# Mutational analysis of a minibinder against a DUF1569 protein

The target was a DUF1569 domain-containing protein from Chitinophagaceae.

Target sequence: MKVDINKREELNKLFDEITETTTGSWGVMKAQNMIEHLAMIIEHSNGKRTIEQRTTDEEANAIKQKMIYSDMEIPQGLKSPLLPEEAAPFRFSNLDEAKKDLIKQLDDFEMYFKNNPEAKPTQPRMGPLNHNEWIILHNKHLTHHFKQFGVLVAE

Starting binder sequence: MTFKTPEEAFKAVFKLYLDLEKKGVNADELMAFIFMAFNLYDYGEGIDPNATVKTAEEIVEEEEAKQ

The two are predicted to dock like this:
């Protein structure tokens, strides 16, 4: 089962399953860290924040082809020595406030592209992405973390 | 391998991806790792720049030993 950010009612039911006691099956993030992480990335796709491309165009294209234009899902249980050993500090006072922020960023993402259908906000490793490319990326990214936290069934 | 900066780490892991692809080793997990780890870094959550990453030769040798 996969996230579709365009199916907001179904998505909101998944958000409701995440509580202060929800834990990840791997990694160091608590539930609130995960929600804040997702919101921050969406905020860089909804016109509010910009970031420069940090890759060559060749590198960006290679990553884009695998992450957006292939059937590859982000593997579960991804372990890497480059990942942080400790979770980042919380940015919101509690999980509910973090969820409200994530929902707002998703609403603003929809409005941004409604008002700017040809915009291509930059993803720092993949370069400029259009609306559909961002939807695909957000769907895969949310699906990965919702499986990590047991909100979606890992297959 | 060790790295002094996150961007050195990115270049090394991307080169590792290319080396594995050249050797015919499926590197989809490494590409997913590149995306996930550098999302954290790019958006201010950081990565461990002192981490050790295996070389392509080490990865291939380990996979062959499992066979």
């Amino acid at each position: 089962m996969k996230v579709d950010i365009n199916k907001r009612e179904e998505l909101n039911k998944l958000f409701d399953e995440i509580t202060e006691t929800t834990t990840g099956s791997w990694g160091v993030m608590k539930a609130q860290n995960m929600i804040e992480h997702l919101a921050m990335i969406i905020e860089h796709s909804n016109g509010k924040r910009t970031i420069e491309q940090r890759t060559t165009d060749e590198e960006a294209n290679a990553i884009k082809q695998k992450m957006i234009y292939s059937d590859m899902e982000i593997p579960q249980g991804l372990k890497s020595p480059l990942l942080p050993e400790e979770a980042a500090p919380f940015r919101f006072s509690n999980l509910d406030e973090a969820k409200k922020d994530l929902i707002k960023q998703l609403d603003d993402f929809e409005m941004y592209f409604k008002n700017n259908p040809e915009a291509k906000p930059t993803q720092p490793r993949m370069g400029p992405l259009n609306h559909n490319e961002w939807i695909i990326l957000h769907n895969k990214h949310l699906t990965h973390h919702f499986k990590q936290f047991g909100v979606l069934v890992a297959e | 391998m060790t790295f002094k900066t996150p961007e050195e780490a990115f270049k090394a892991v991307f080169k590792l991806y290319l080396d594995l692809e050249k050797k015919g080793v499926n590197a989809d997990e490494l590409m997913a790792f590149i995306f996930m780890a550098f999302n954290l870094y790019d958006y201010g959550e950081g990565i461990d720049p002192n981490a050790t990453v295996k070389t392509a030769e080490e990865i291939v040798e380990e996979e062959e030993a499992k066979q």

All target–binder complexes were computer models, and the binding outcomes were predicted from them rather than measured.

## 1. E7D and F35Y

In the starting binder, E7 on helix 1 formed a salt bridge with target R125, and F35 on helix 2 lay against target M67, M126 and L137. Once E7D and F35Y were introduced, the binder was predicted to be neither tighter nor weaker. D7 kept the bridge and Y35 the same hydrophobic neighbors, suggesting that a shorter acid and an added hydroxyl were tolerated here. The starting sequence remained the working design.

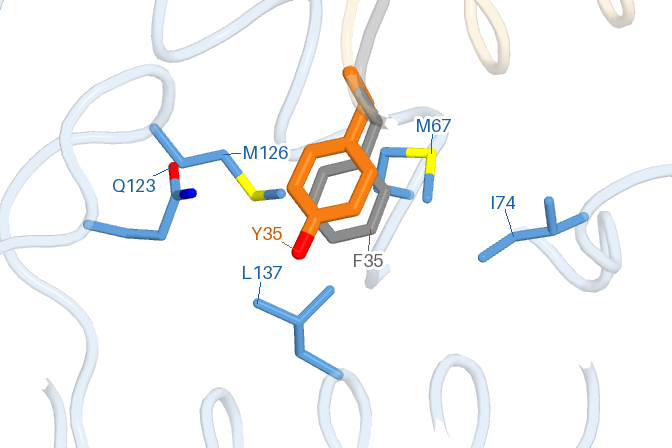
F35Y among target M67, M126 and L137, with the old side chain gray, the new one orange and target residues blue. Throughout, dashed lines are the polar contacts of just the one model drawn; the text goes by what most predictions agree on, which may be fewer bonds.

## 2. F10T and F38M

Binder F10 contacted target T55, I63 and R125, and binder F38 also rested on R125. In the predictions, F10T with F38M appeared to compromise binding severely. The mutant could not be placed reliably on the target. Removing both rings may have stripped support from around the arginine, although neither mutation was tested alone. Both were discarded.

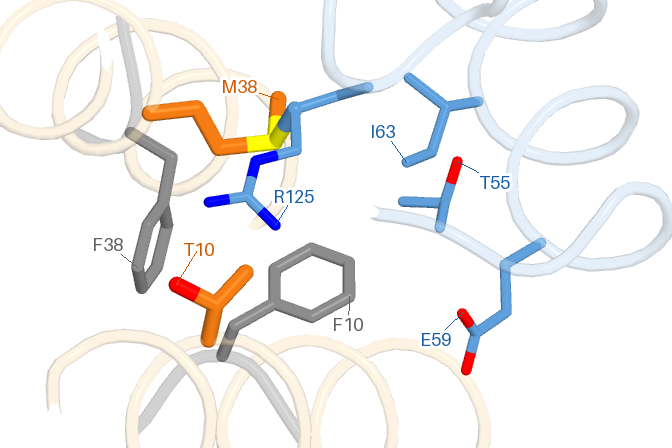
F10T and F38M with target T55, E59, I63 and R125.

## 3. E7Q and F35Q

Glutamine replaced both the binder acid paired with target R125 and the ring beside target M67, M126 and L137. Under E7Q and F35Q, predicted affinity moved sharply downward. No dependable bound arrangement emerged. Mutant 1 had preserved charge and aromaticity at these positions, so losing one or both properties was the likely cause. The working design was unchanged.

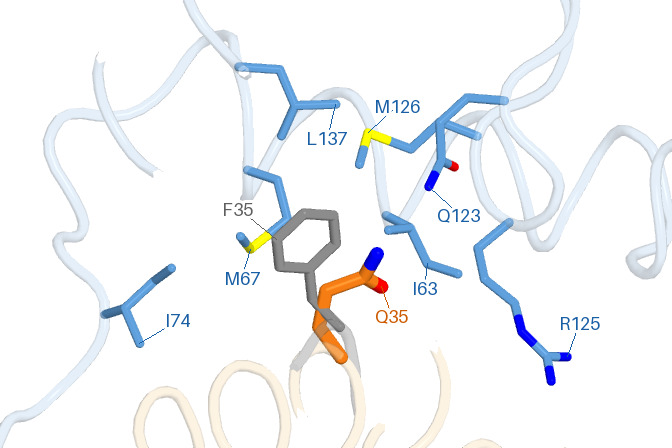
F35Q with target I63, M67, M126 and L137.

## 4. L40G and G46N

Binder L40 on helix 2 touched target H37 and P84, while G46 in the following loop only grazed P84. When L40G and G46N were made, modeled binding went up substantially. G40 had no persistent partner, but N46 formed a backbone-to-backbone hydrogen bond with target E85. Elsewhere, binder M31, M36 and T55 gained contacts with target M67, L82 and P81, respectively. Removing the leucine's bulk and altering the loop may together have let the binder settle against this target loop. Both mutations entered the working design.

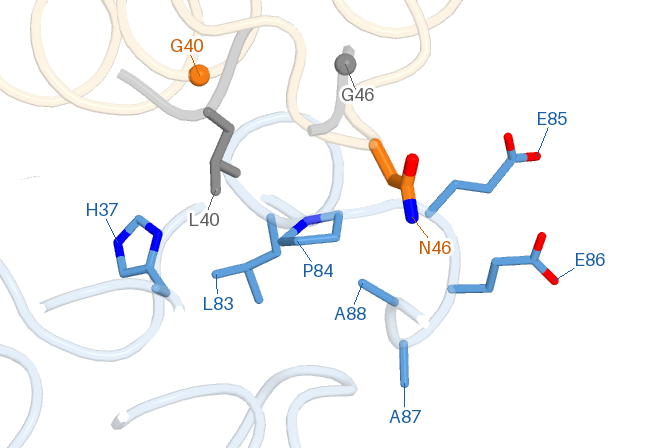
L40G and G46N with target H37, P84 and E85.

## 5. F33Y and Y43F

Binder F33 touched target L82, and binder Y43 sat among target M40, I41, H44, I51 and P124. The F33Y/Y43F mutant's predicted grip was much looser than the working design's. Y33 hydrogen-bonded to target S80 and the L82 backbone, but the binder shifted, F43 moved to target R54 and R125, and binder E7 lost its salt bridge. The new hydrogen bonds apparently did not compensate for the displacement, and neither mutation was kept.

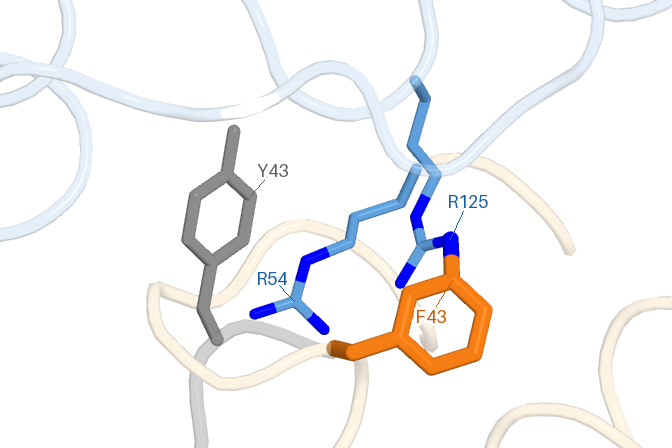
Y43F with target R54 and R125, the old binder superimposed on the new pose.

## 6. Y43F and A51K

Binder Y43 occupied the patch around target I41 and H44, whereas A51 on helix 3 only brushed target P81. Predicted binding with Y43F and A51K worsened. F43 retained the tyrosine's neighbors and K51 paired with target E85, but the salt bridge from binder E21 to target K66 disappeared. That loss or the missing hydroxyl may have mattered; the local contacts gave no clear explanation. The pair was dropped.

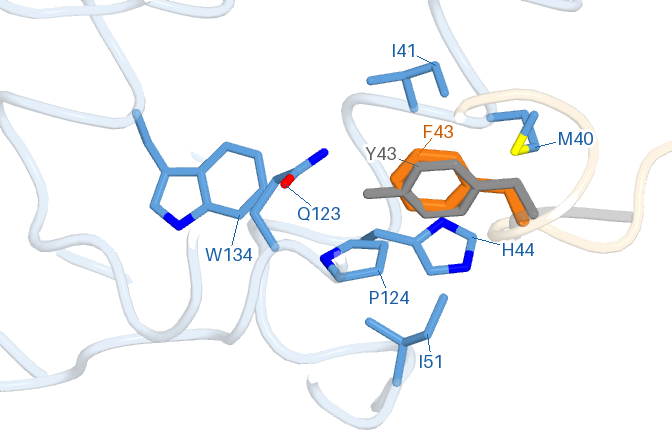
Y43F with target M40, I41, H44, I51 and P124.

## 7. D28I and Y41E

Binder D28 formed a salt bridge with target K66 and touched M72, while binder Y41 lay at the fringe of target R54 and R125. Once D28I and Y41E were introduced, the binder became far weaker in the predictions, and its position was uncertain. Isoleucine cannot pair with lysine, a plausible cause, though the new glutamate could also have contributed. Neither was retained.

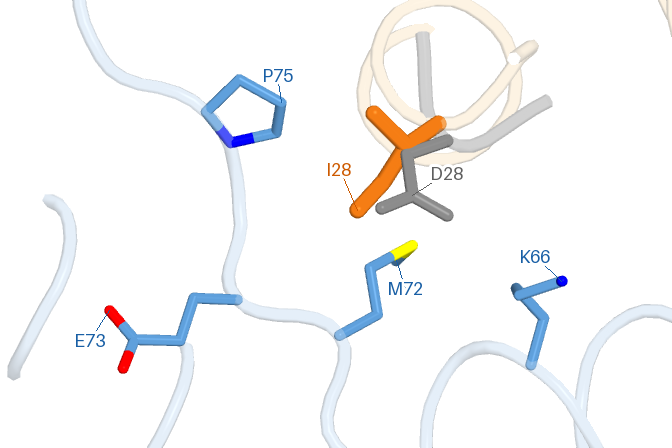
D28I with target K66, M72, E73 and P75.

## 8. N39E and N46S

Binder N39 hydrogen-bonded to target Q123, and binder N46 to the backbone of target E85. According to the models, N39E with N46S appeared to compromise binding. E39 hydrogen-bonded to target H37 and H141 and touched I41, while S46 made no lasting contact. Placing a charge beside hydrophobic I41, or losing the backbone bond, may have outweighed the new interactions. The working design stood.

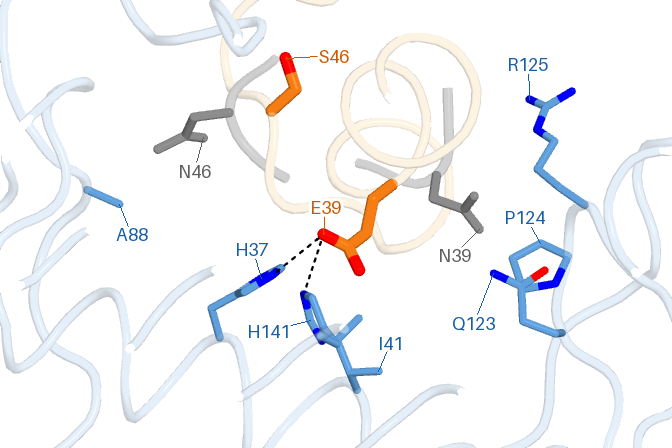
N39E and N46S with target H37, I41, Q123 and H141.

## 9. F33Y and N46S

Both binder positions faced the same target loop, F33 at L82 and N46 at E85. Under F33Y and N46S, computed affinity fell steeply. Y33 met target L78 and S80 and hydrogen-bonded to the L78 backbone; S46 touched target P84 but lacked the bond to E85. Each mutation had now appeared in two unfavorable pairs, which cast suspicion on both without isolating either. They were set aside.

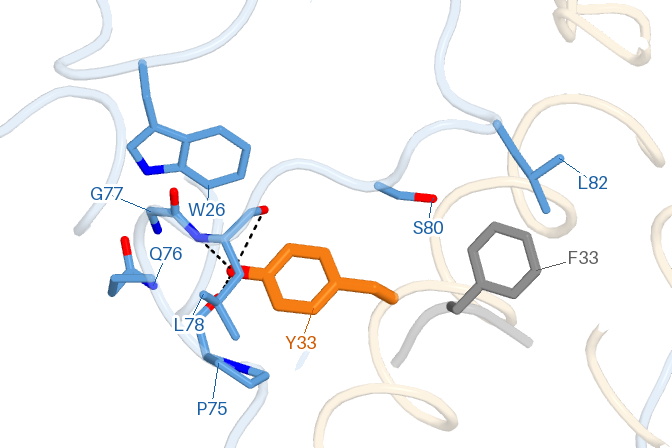
F33Y with target L78, S80 and L82.

## 10. F14I and L18V

On helix 1, binder F14 covered target E59, A62 and I63, while binder L18 had no regular partner. When F14I and L18V were made, predicted binding went down. I14 reached only target E59 and I63, and V18 scarcely met A62. The smaller, beta-branched side chains probably covered the target helix less well and may have suited the binder's own helix less. Neither was carried forward.

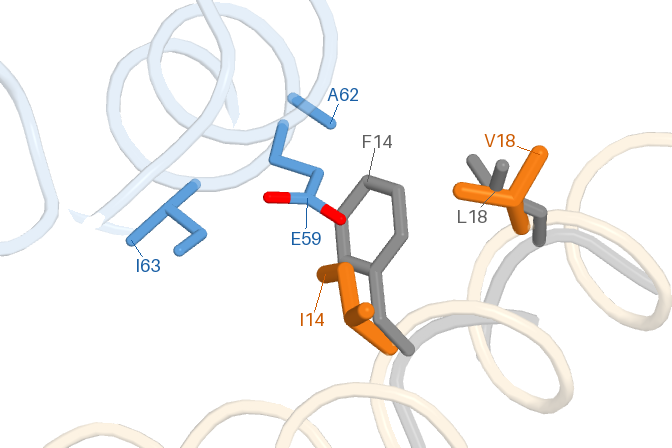
F14I and L18V with target E59, A62 and I63.

## 11. M36K and Y41R

Binder M36 nestled against target I74, L78 and L82, and binder Y41 skimmed target R54 and R125. The M36K/Y41R mutant's modeled grip was far looser than before. K36 kept only target L78, and R41 had no stable contact. A lysine among hydrophobic residues and an arginine near a basic patch were both plausible liabilities. The mutant was rejected.

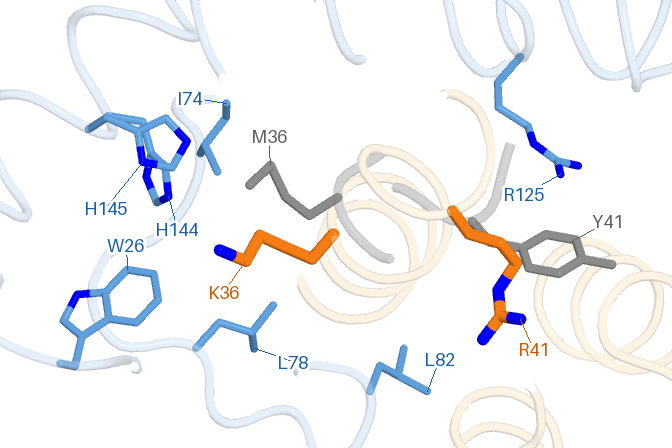
M36K and Y41R with target I74, L78, L82 and R125.

## 12. Y17F and D42E

Binder Y17 leaned on target K66, while binder D42 formed salt bridges with target R54 and R125 and touched P124. Computed binding with Y17F and D42E worsened greatly. F17 still met K66, but E42 lost its hold on the target and the binder shifted. Because the charge was conserved, the arginine site seemed to need the shorter reach of aspartate. The working design kept Y17 and D42.

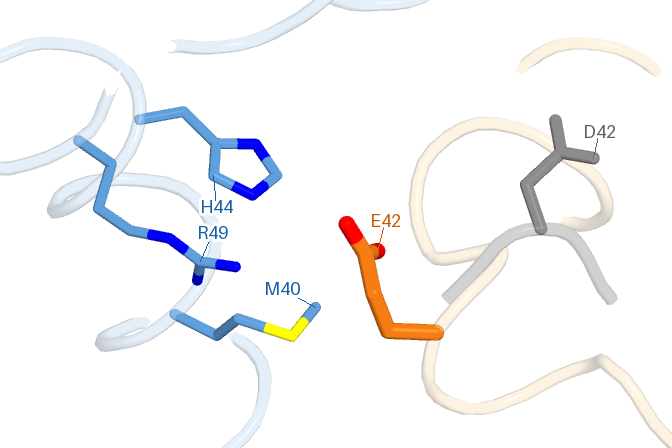
D42E with target M40, H44 and R49, the old binder superimposed on the new pose.

## 13. E29G and D42N

Binder E29 had no consistent target contact, whereas D42 bridged target R54 and R125. Once E29G and D42N were introduced, the binder was predicted to be much weaker. N42 stayed beside target R54 and P124 and hydrogen-bonded to R125, but the salt bridges were gone. Similar shape without charge was apparently insufficient, although glycine may also have destabilized helix 2. Both mutations were discarded.

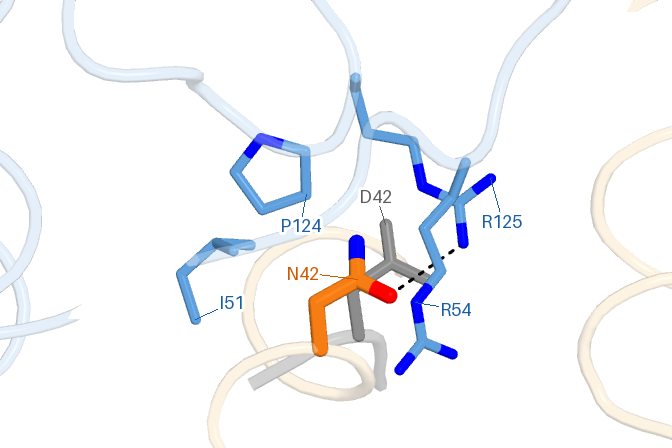
D42N with target R54, P124 and R125.

## 14. T2E and N39M

Binder T2, near the N-terminus, did not engage the target persistently, and binder N39 hydrogen-bonded to target Q123. In the models, T2E with N39M appeared to boost binding. M39 fitted against target I41 and H141, binder F35 gained target Q123 and R125, and binder A32 gained target L78. E2 remained unengaged, so a flexible hydrophobic side chain at position 39 was the likelier explanation, though it was not tested alone. Both mutations joined the working design.

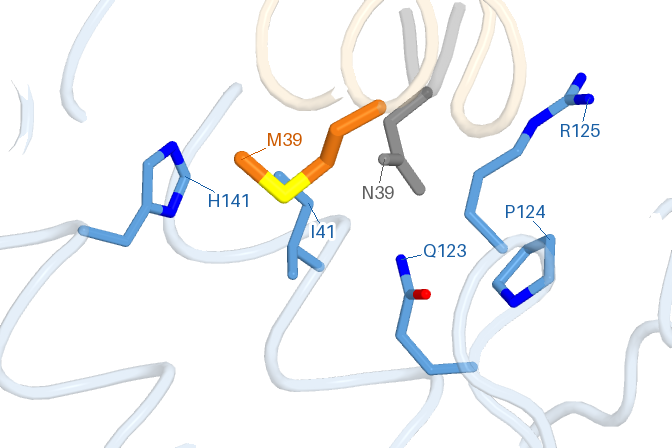
N39M with target I41, Q123 and H141.

## 15. E29D and Y43D

In the updated working design, E29 grazed target L78, and Y43 contacted target I41, H44 and P124. Under E29D and Y43D, predicted affinity did not move appreciably. D29 stayed peripheral, while D43 touched target M40 and I41 and formed a salt bridge with R49. That pairing may have offset the loss of the ring. The working design was left as it was.

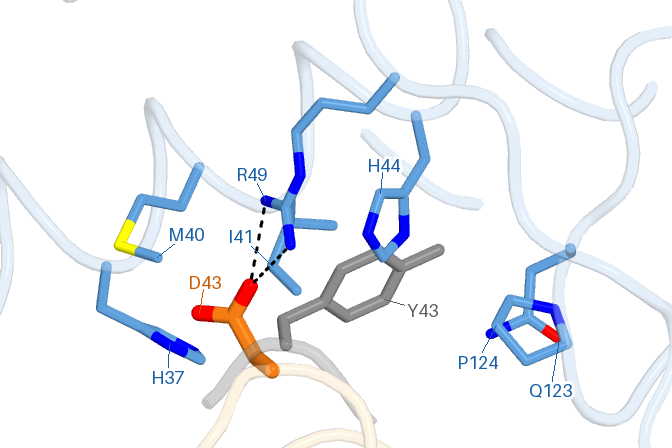
Y43D with target M40, I41, H44 and R49.

## 16. E7R and E62D

Binder E7 formed a salt bridge with target R125, and binder E62 on helix 3 formed another with target K79. When E7R and E62D were made, modeled binding went down sharply. Neither new residue held a lasting contact. R7 was probably repelled by the target arginine, and D62 may have been too short to reach the lysine. Both glutamates were retained.

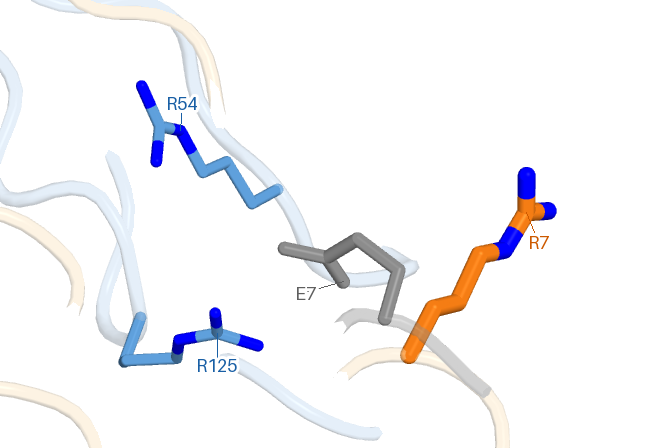
E7R with target R54 and R125.

## 17. E7D and M36Q

Binder E7 paired with target R125, and binder M36 now lay against target I74, L78 and H141. The E7D/M36Q mutant's predicted grip was much looser than before. Q36 kept I74 and L78 but lost H141, and D7 lost the salt bridge. E7D had been tolerated in mutant 1, which pointed toward the polar glutamine, but the bridge had survived there, so either mutation could have contributed. Neither was adopted.

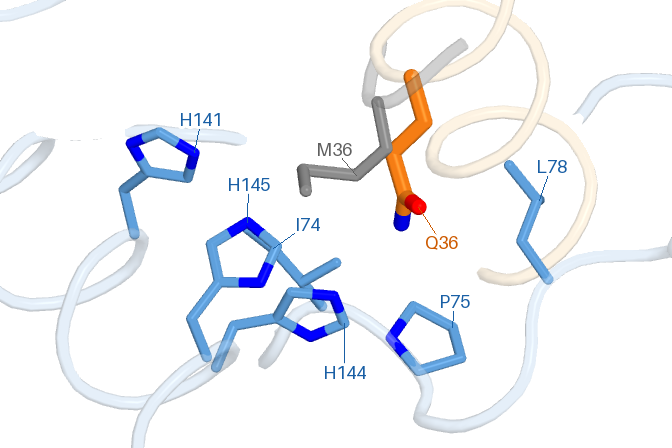
M36Q with target I74, L78 and H141.

## 18. E7W and M31V

This mutant altered binder E7, the partner of target R125, and binder M31, which contacted target I63, K66 and M67. Predicted binding with E7W and M31V worsened markedly. V31 kept the same neighbors, whereas W7 only brushed target R54. The missing salt bridge was the most visible explanation, although valine may also have filled its site less well. The working design was unchanged.

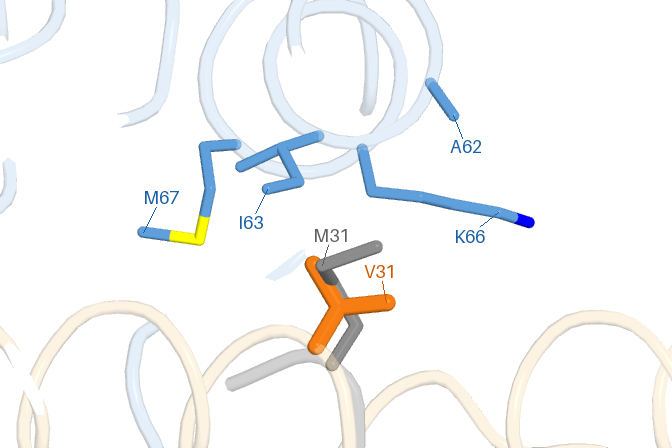
M31V with target I63, K66 and M67.

## 19. M39F and Y43F

Binder M39 touched target I41 and H141, and Y43, a helical turn away, touched target I41, H44 and P124. Once M39F and Y43F were introduced, the binder became far weaker in the predictions. Both phenylalanines kept those partners, and F43 added target M40 and I51, so the contacts did not explain the decline. A rigid ring at position 39 or the missing hydroxyl at 43 may have been unfavorable. Neither mutation was kept.

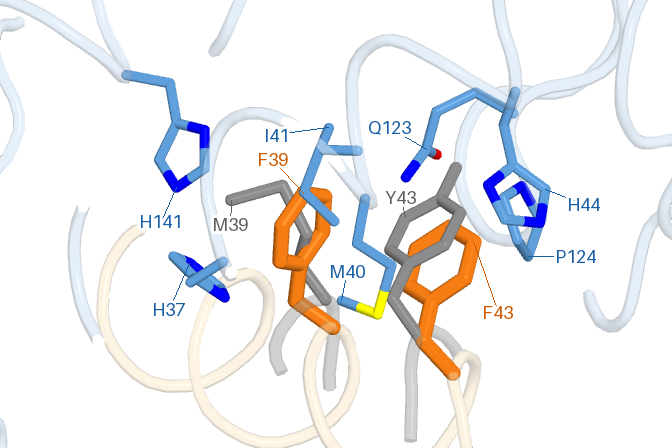
M39F and Y43F with target M40, I41, H44, P124 and H141.

## Final design

The best design carried T2E, N39M, L40G and G46N, from mutants 4 and 14. It was predicted to bind far better than the starting binder, and its interface was modeled with confidence.

Final binder sequence: MEFKTPEEAFKAVFKLYLDLEKKGVNADELMAFIFMAFMGYDYGENIDPNATVKTAEEIVEEEEAKQ

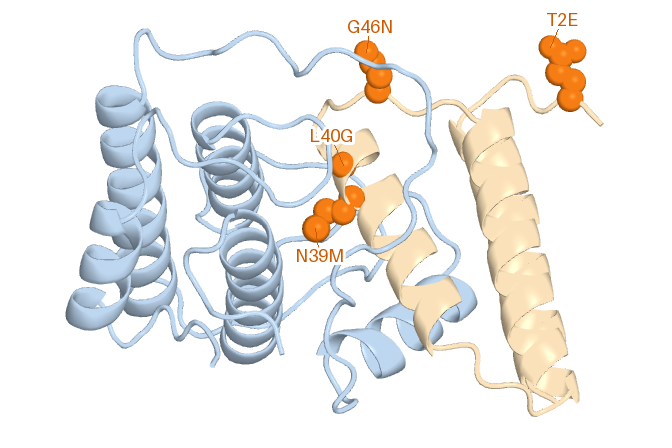
The final complex, with the target pale blue, the binder pale orange and side chains that differ from the start shown as orange spheres.

## What the predictions favored

Because mutations came in pairs, preferences at single positions remained inferences. The predictions favored a hydrophobic face on binder helix 2, supported by helix 1. Binder F10 and F14 provided aromatic cover around target E59 and I63, while binder M31 and F35 met target I63 and M67; tyrosine was tolerated at position 35. Methionine suited binder position 36, against target I74, L78 and H141, and position 39, against target I41 and H141. Smaller or markedly more polar replacements on this face accompanied weaker predicted binding, as did F33Y and M39F.

Around that face, the models favored acids opposite the target's basic residues: binder E7 with target R125, D28 with target K66, D42 with target R54 and R125, and E62 with target K79. Position 42 appeared to need both the charge and the length of aspartate. Neutralizing or reversing these charges was disfavored wherever tried, and even changing an acid's length risked its salt bridge.

Finally, the predictions favored binder G40 together with N46 near the target loop containing P84 and E85. At binder position 43, tyrosine and aspartate were both compatible with predicted binding, whereas every mutant carrying phenylalanine fared worse, suggesting that a purely nonpolar side chain there was best avoided.